The target is a putative Fis-like DNA-binding protein.

Target sequence: MTTETLVSGTTPVSDNANLKQHLTTPTQEGQTLRDSVEKALHNYFAHLEGQPVTDVYNMVLCEVEAPLLETVMNHVKGNQTKASELLGLNRGTLRKKLKQYDLL

Starting minibinder sequence: SPPMSAPDKLLLGFQWYSGLKRSGLSEEKQQEYYRFRQRLMREGRDDAAQRVAAFMAANPGDAEAIARAIEAVLREVQ

The predicted pose of the binder on its target:
Amino acid sequence: MTTETLVSGTTPVSDNANLKQHLTTPTQEGQTLRDSVEKALHNYFAHLEGQPVTDVYNMVLCEVEAPLLETVMNHVKGNQTKASELLGLNRGTLRKKLKQYDLL
Amino acid sequence: SPPMSAPDKLLLGFQWYSGLKRSGLSEEKQQEYYRFRQRLMREGRDDAAQRVAAFMAANPGDAEAIARAIEAVLREVQ
Repeated sequence: MTTETLVSGTTPVSDNANLKQHLTTPTQEGQTLRDSVEKALHNYFAHLEGQPVTDVYNMVLCEVEAPLLETVMNHVKGNQTKASELLGLNRGTLRKKLKQYDLL
Repeated sequence: SPPMSAPDKLLLGFQWYSGLKRSGLSEEKQQEYYRFRQRLMREGRDDAAQRVAAFMAANPGDAEAIARAIEAVLREVQ
């Protein structure tokens, strides 16, 4: 098949990066936020079968912003001033987003 | 059957967002029902959330039918 795999003996250098990758990679792939968003979007576009779409930016943002805001508001026990400081958003912007996600 | 993967949960969220945007519902109802989907997922009702997403995709613009389908699921999880 691919004898290059057999050449994996290119790790004659015992504890190089290849060996470490072999020992850890299979259990951790596909679970990062970045990977999950990428996979979900690929599947989303594939199911459209060429249909035109708009508003994808907000579609993806809503899936991330809602849990972000909910978690931060719980952490600060509803204190909007602390939440705005923690999130790096001004109070007006924060209140608008909190209203959007029904977190007031 | 295995639990829904993180990418599949995100995809379901995208399908709800897109379906609600095409539904003919008011923006307030779209936001309300979008948040309801998150509750369904937390309560382990992935199957119901998937059925609603499929219904919305099949019935774009039929706001009354879509609202009725979502409200029926709301009563189911009470």

Every structure and outcome here comes from comparing computed models, and none is measured.

What does the binder swap R35P do to binding? It has no predicted effect, so the starting design stays. In the binder's second helix, R35 lies against the target's Y101 and D102 and forms a salt bridge with the latter. Proline keeps both neighbours but cannot pair charges, which suggests that this bridge contributes little.

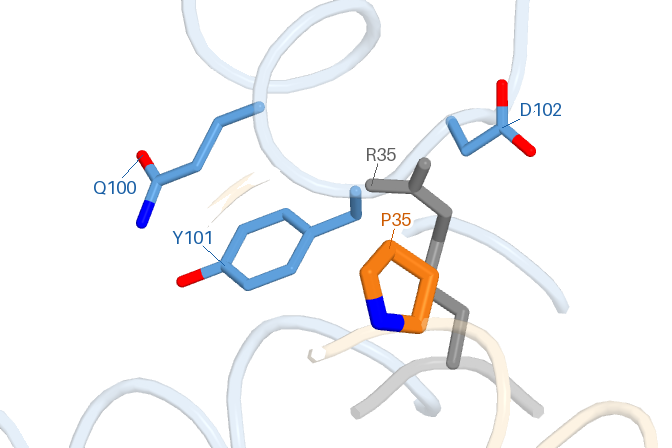
R35P beside the target's Q100, Y101 and D102, with the old side chain gray, the new one orange and target residues blue. These views use one predicted model apiece and draw its polar contacts as dashes; only those that persist from model to model count as bonds in the text.

Can you make Y17I without losing binding? No, predicted binding drops sharply. From the binder's first helix, Y17 hydrogen-bonds to the target's D55 and rests against its N58, M59 and C62. With isoleucine, the binder cannot be placed reliably, perhaps because a short, branched side chain cannot cover the surface that a flat ring does.

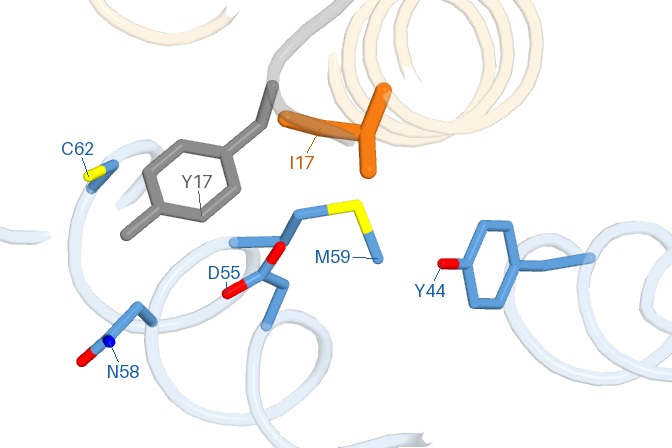
Y17I with the target's D55, N58, M59 and C62.

Imagine a binder that differs from the best design so far only by K21I. How would its affinity compare? It is predicted to be lower. Both side chains only graze the target's D55, so the contacts do not explain the loss. Lysine may offer a longer-range attraction to that acidic residue.

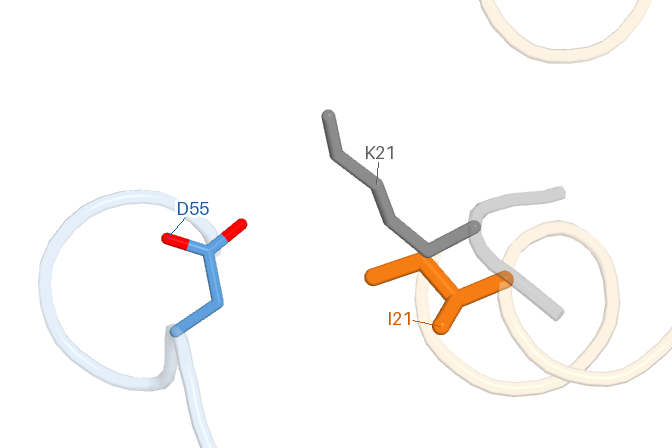
K21I near the target's D55.

What would you predict for complex formation with P7T, F14L and R35Y? It is computed to be strongly disfavoured, with no dependable bound arrangement. The binder's F14 normally sits among the target's A40, L41, Y44, M59, V60 and E63. Leucine may underfill this largely hydrophobic pocket, though the other swaps also alter interface residues and could share the blame.

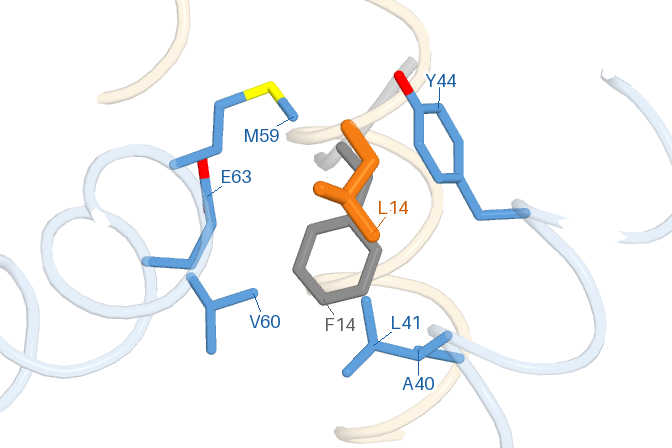
F14L among the target's A40, L41, Y44, M59, V60 and E63.

How do P7V, L11Q and F14E affect binding? They greatly impair it in the prediction, and no convincing complex emerges. Glutamate would bring a charge into the hydrophobic pocket, close to the target's acidic E63, while glutamine replaces a leucine lying against the target's N43 and Y44. Burying charge is a plausible cost, but this round does not isolate it.

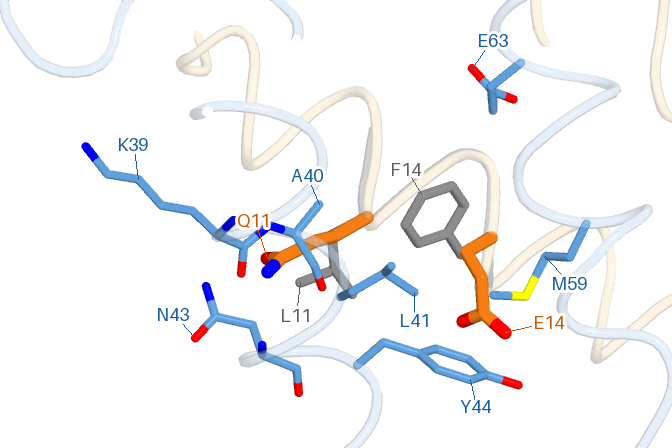
F14E and L11Q, overlaid on the earlier pose, near the target's N43, Y44, M59 and E63.

Could you order Y17F, Q31R and R37Y without worrying about binding? Yes, it is expected to hold steady. Phenylalanine keeps tyrosine's packing without the hydrogen bond to the target's D55, suggesting that the ring matters more than the hydroxyl. The binder's Y37 replaces a salt bridge to the target's E63 with a hydrogen bond and packing, while its R31 stays peripheral.

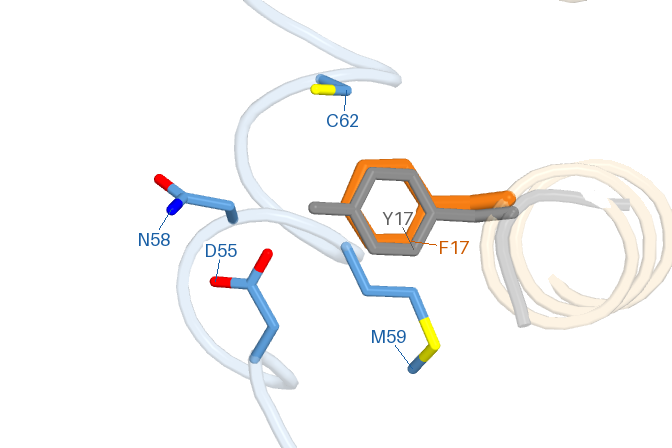
Y17F against the target's D55, N58, M59 and C62.

Picture the best design so far with L10A, L11K and F14L. Where would its affinity fall? Far lower, by prediction, and its placement becomes uncertain. The binder's L10 normally touches the target's S36, V37, A40 and E63, forming a hydrophobic stripe with its own L11 and F14. Shrinking two of these and charging the third probably strips away too much packing.

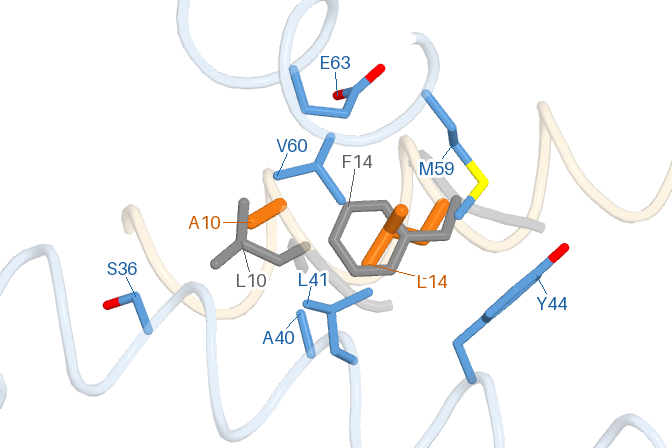
F14L and L10A facing the target's S36, A40, Y44, M59 and E63.

Can you forecast how A6G, Y17W and R35L affect complex formation? They are predicted to leave it about the same. Tryptophan covers the same target patch as tyrosine, again suggesting that a ring suffices. The binder's L35 keeps contact with the target's Y101 while losing D102, and binder position 6 remains at the fringe.

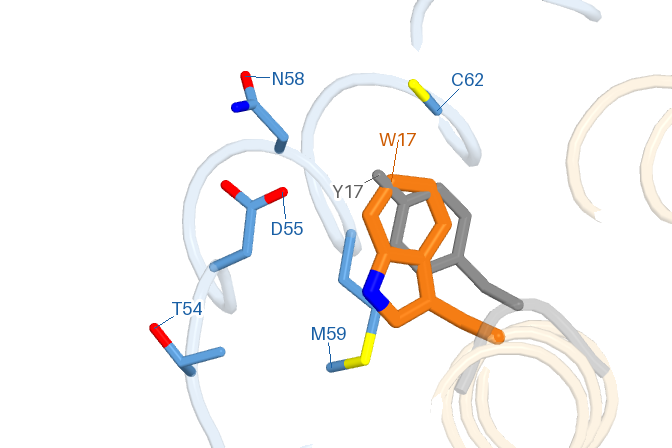
Y17W beside the target's D55, N58, M59 and C62.

In brief, what do L11G, Y17H and R35V do to binding? Very little, the prediction says. Histidine, another ring, keeps the hydrogen bond to the target's D55, and valine still meets the target's Y101. Glycine gives up packing against the target's N43 and Y44, so the binder's L11 looks dispensable, although new hydrogen bonds from its Q31 and Y34 may compensate.

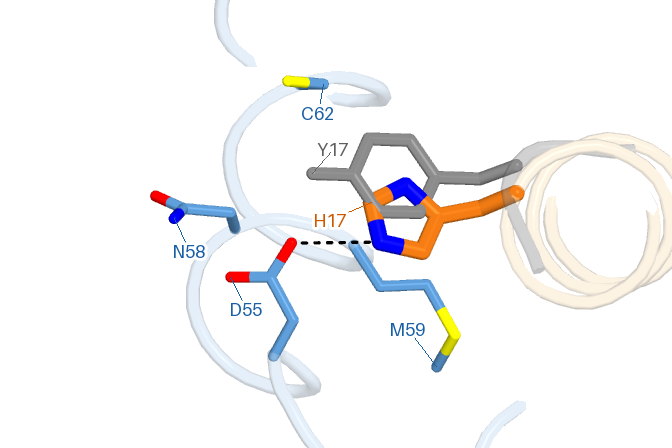
Y17H with the target's D55, N58, M59 and C62.

Is it safe to combine P7N, L10M and Q38I? Yes, modelled binding holds steady, though without a gain the swaps are not kept. Asparagine retains proline's contacts with the target's S36 and K39, and flexible methionine preserves most of leucine's, including the target's V37. Isoleucine reaches the target's Y101, with no evident net benefit.

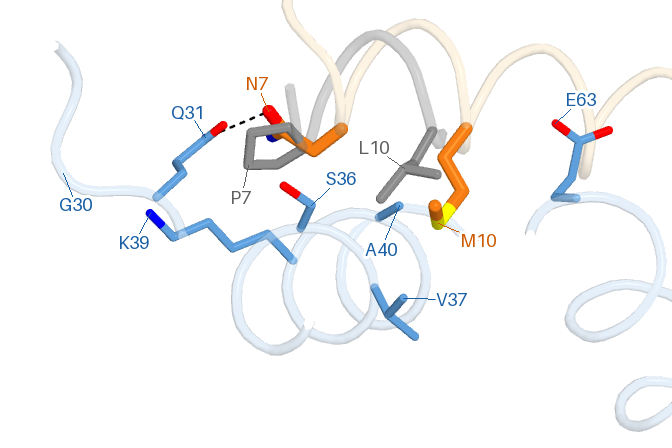
L10M and P7N near the target's S36, V37, K39, A40 and E63.

Suppose the binder carries G13Q, R22L and Q31T. How would its affinity compare? It is predicted to be much lower, with no trustworthy fit. All three original residues only brush the target, so lost contacts explain little. One possibility is that the binder's G13, near the target's E63, leaves clearance that glutamine would crowd.

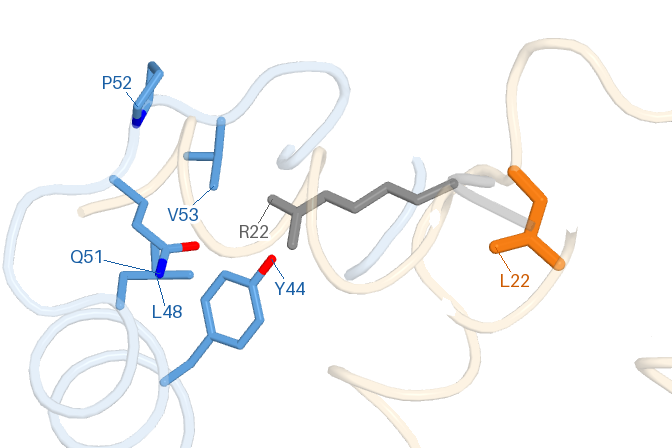
R22L, overlaid on the earlier pose, near the target's Q51, P52 and V53.

What happens to complex formation with P7L, L10Y and R35Y? It is predicted to be heavily disfavoured, and the binder finds no settled position. Tyrosine at binder position 10 might push a polar hydroxyl into the hydrophobic surface around the target's V37. With three swaps and no reliable structure, that remains a guess.

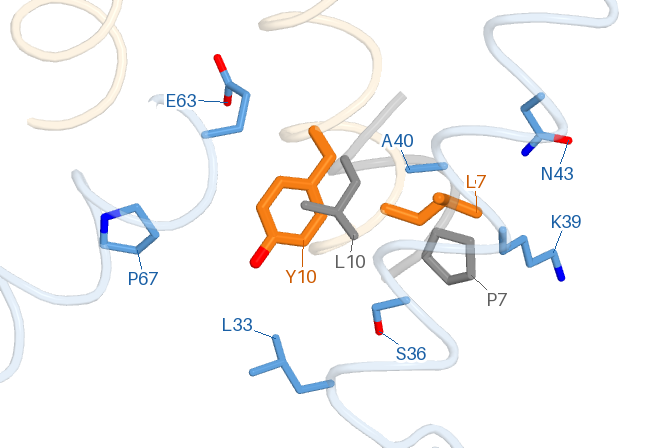
L10Y and P7L beside the target's L33, S36, K39, A40 and E63.

Do S18G, Q31R and R37Y change binding? Not appreciably, as computed. Glycine loses serine's hydrogen bond to the target's Y44, which therefore seems optional. The binder's R31 makes no lasting contact, and its Y37 again hydrogen-bonds to the target's E63, suggesting that this carboxylate accepts a neutral donor in place of a charged one.

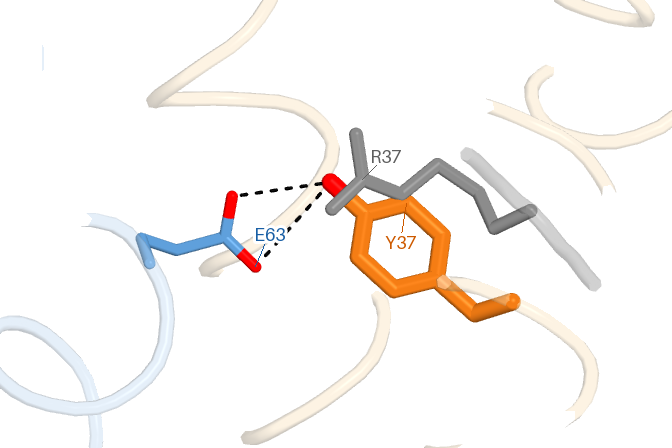
R37Y next to the target's E63.

Can you introduce L10R, Y17F and S18R and keep binding? No, it is predicted to fall steeply, leaving no credible complex. Y17F is tolerated in an earlier round, so suspicion falls on the arginines. One puts a charge where leucine meets the target's V37, and the other adds a long side chain beside the target's Y44.

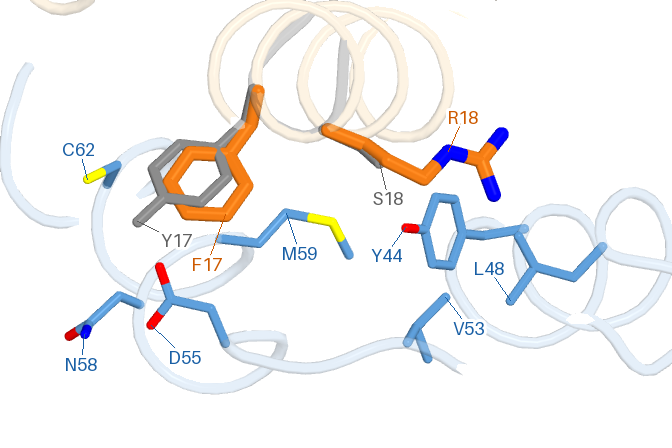
Y17F and S18R, overlaid on the earlier pose, with the target's Y44, D55, M59 and C62.

Consider a version whose only change is G13K. Is its affinity higher, lower or similar? The predicted affinity is far lower, with no secure placement. Lysine might seem a natural partner for the target's nearby E63, but glycine probably marks a spot with little room for a side chain. That would also fit the round containing G13Q.

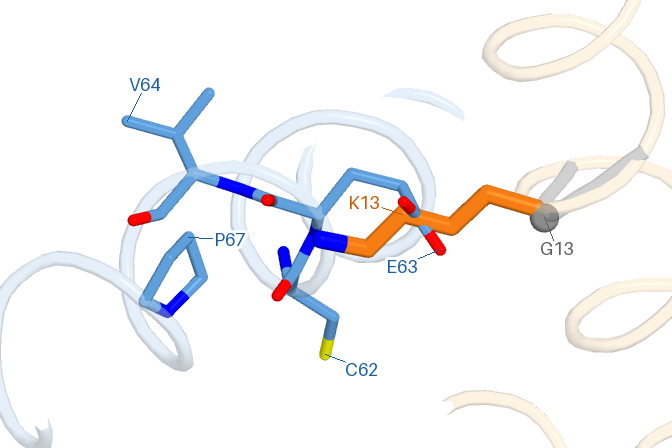
G13K, overlaid on the earlier pose, near the target's C62, E63, V64 and P67.

What do you expect R35N to do to complex formation? It is predicted to favour it, and this becomes the best design so far. Asparagine gives up the salt bridge to the target's D102, stays against its Y101 and hydrogen-bonds to its Q100 backbone. The binder's Q31 and Y34 also gain bonds to the target backbone, at Q100 and C62 respectively. A short amide may let the second helix settle more snugly.

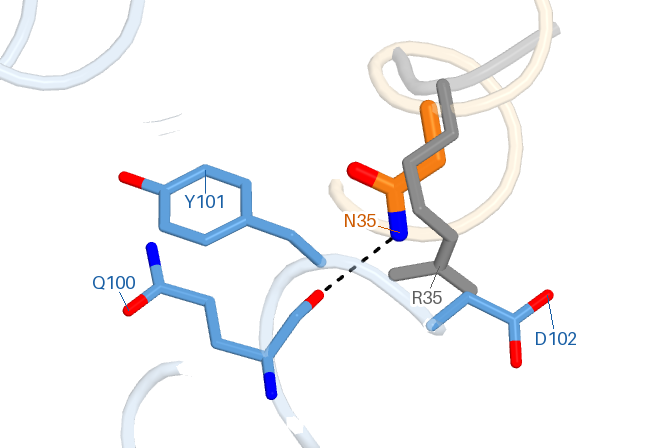
R35N beside the target's Q100, Y101 and D102.

With the binder's N35 carried forward, how do P7E, K9Y and Q31R affect binding? They improve it in the prediction, and all are kept. The binder's R31 now bonds to the backbone of the target's K99 and forms a salt bridge with D102. Glutamate lies against the target's K39, a suitable charge match, while tyrosine only skims the target's E63. Q31R makes little contact in earlier rounds, so removing the binder's R35 may have freed a place for it, though no single swap can be credited.

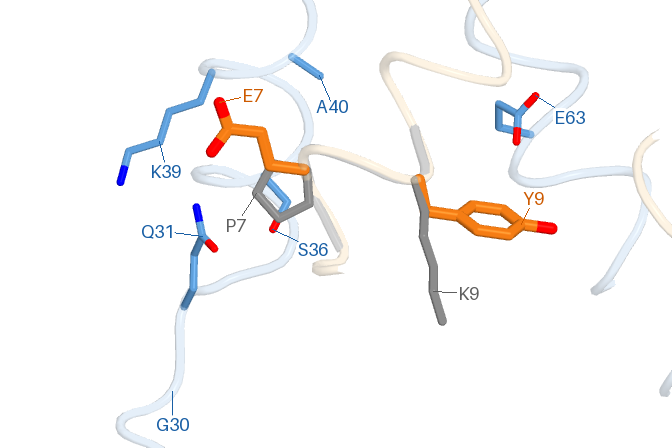
P7E and K9Y near the target's S36, K39, A40 and E63.

Can you add L10F, S18H and R37K without sacrificing binding? Yes, it is expected to improve, giving a new best design so far. Phenylalanine reaches the target's hydrophobic L33 and V64 while keeping V37. Histidine hydrogen-bonds to the target's Y44 and Q51, where serine only rests against Y44 in the preceding design. Lysine preserves the salt bridge to the target's E63, which also gains hydrogen bonds from the binder's Y9. Both fuller packing and added polar contacts could contribute.

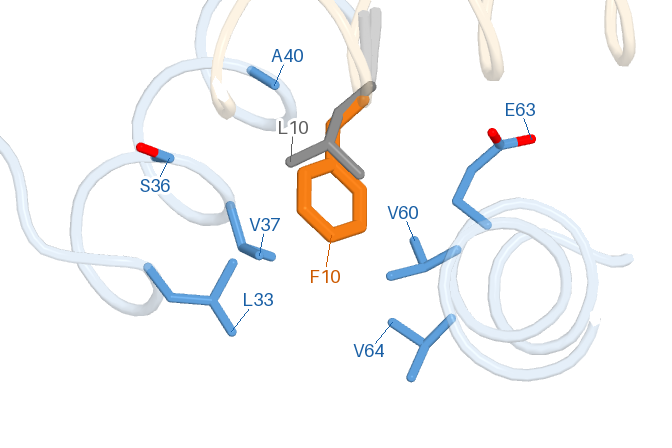
L10F among the target's L33, V37, E63 and V64.

Imagine that design with Y17W, N35R and F36R. How would its affinity compare? It is computed to be far lower, so the swaps are dropped. Tryptophan keeps its packing but loses the bond to the target's D55, and binder positions 31 and 35 both lose their bonds to the target backbone. Since Y17W is tolerated earlier, undoing R35N is a likely contributor. Binder position 36 has no stable target contact, but a charge there might disturb the binder's own fold.

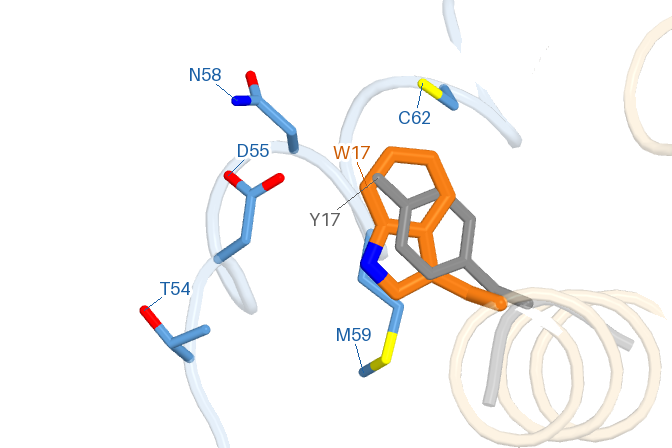
Y17W against the target's T54, D55, N58, M59 and C62.

The best design overall carries P7E, K9Y, L10F, S18H, Q31R, R35N and R37K, and is predicted to bind far better than the start, with a confidently modelled interface.

Final sequence: SPPMSAEDYFLLGFQWYHGLKRSGLSEEKQREYYNFKQRLMREGRDDAAQRVAAFMAANPGDAEAIARAIEAVLREVQ

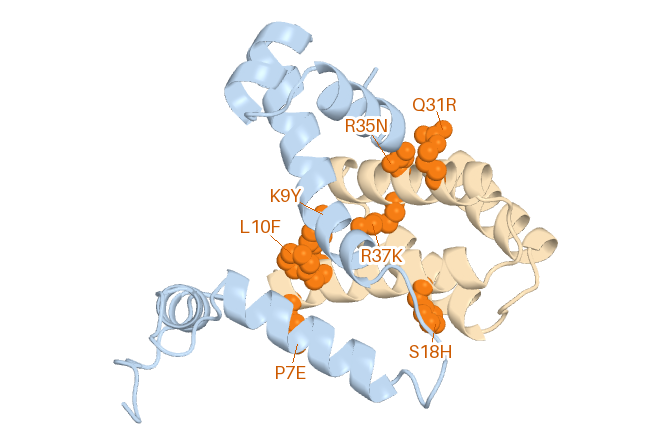
The final complex, with the target pale blue, the binder pale orange and side chains that differ from the start as orange spheres.

So what does this target want from a binder? On the first helix, the predictions favour phenylalanine at position 10, facing the target's L33, V37 and V64, and at position 14, in the pocket around the target's L41, Y44, M59 and V60. Binder position 17 suits an aromatic ring, with several kinds tolerated. Around this core, the favoured design places E7 by the target's K39 and uses H18 to bond to the target's Y44 and Q51.

Elsewhere the predictions favour polar partners. The binder's Y9, Y34, K37 and Q38 surround the target's E63 with donors, while its N35 and R31 engage the target's backbone at K99 and Q100, along with D102. Of the retained swaps, only R35N shows its predicted benefit alone.

The predictions argue against a long side chain at binder position 13 and against isoleucine at 17 or 21. Less certainly, because those swaps come in groups, they also discourage shrinking or charging positions 10 and 14, or putting tyrosine at 10.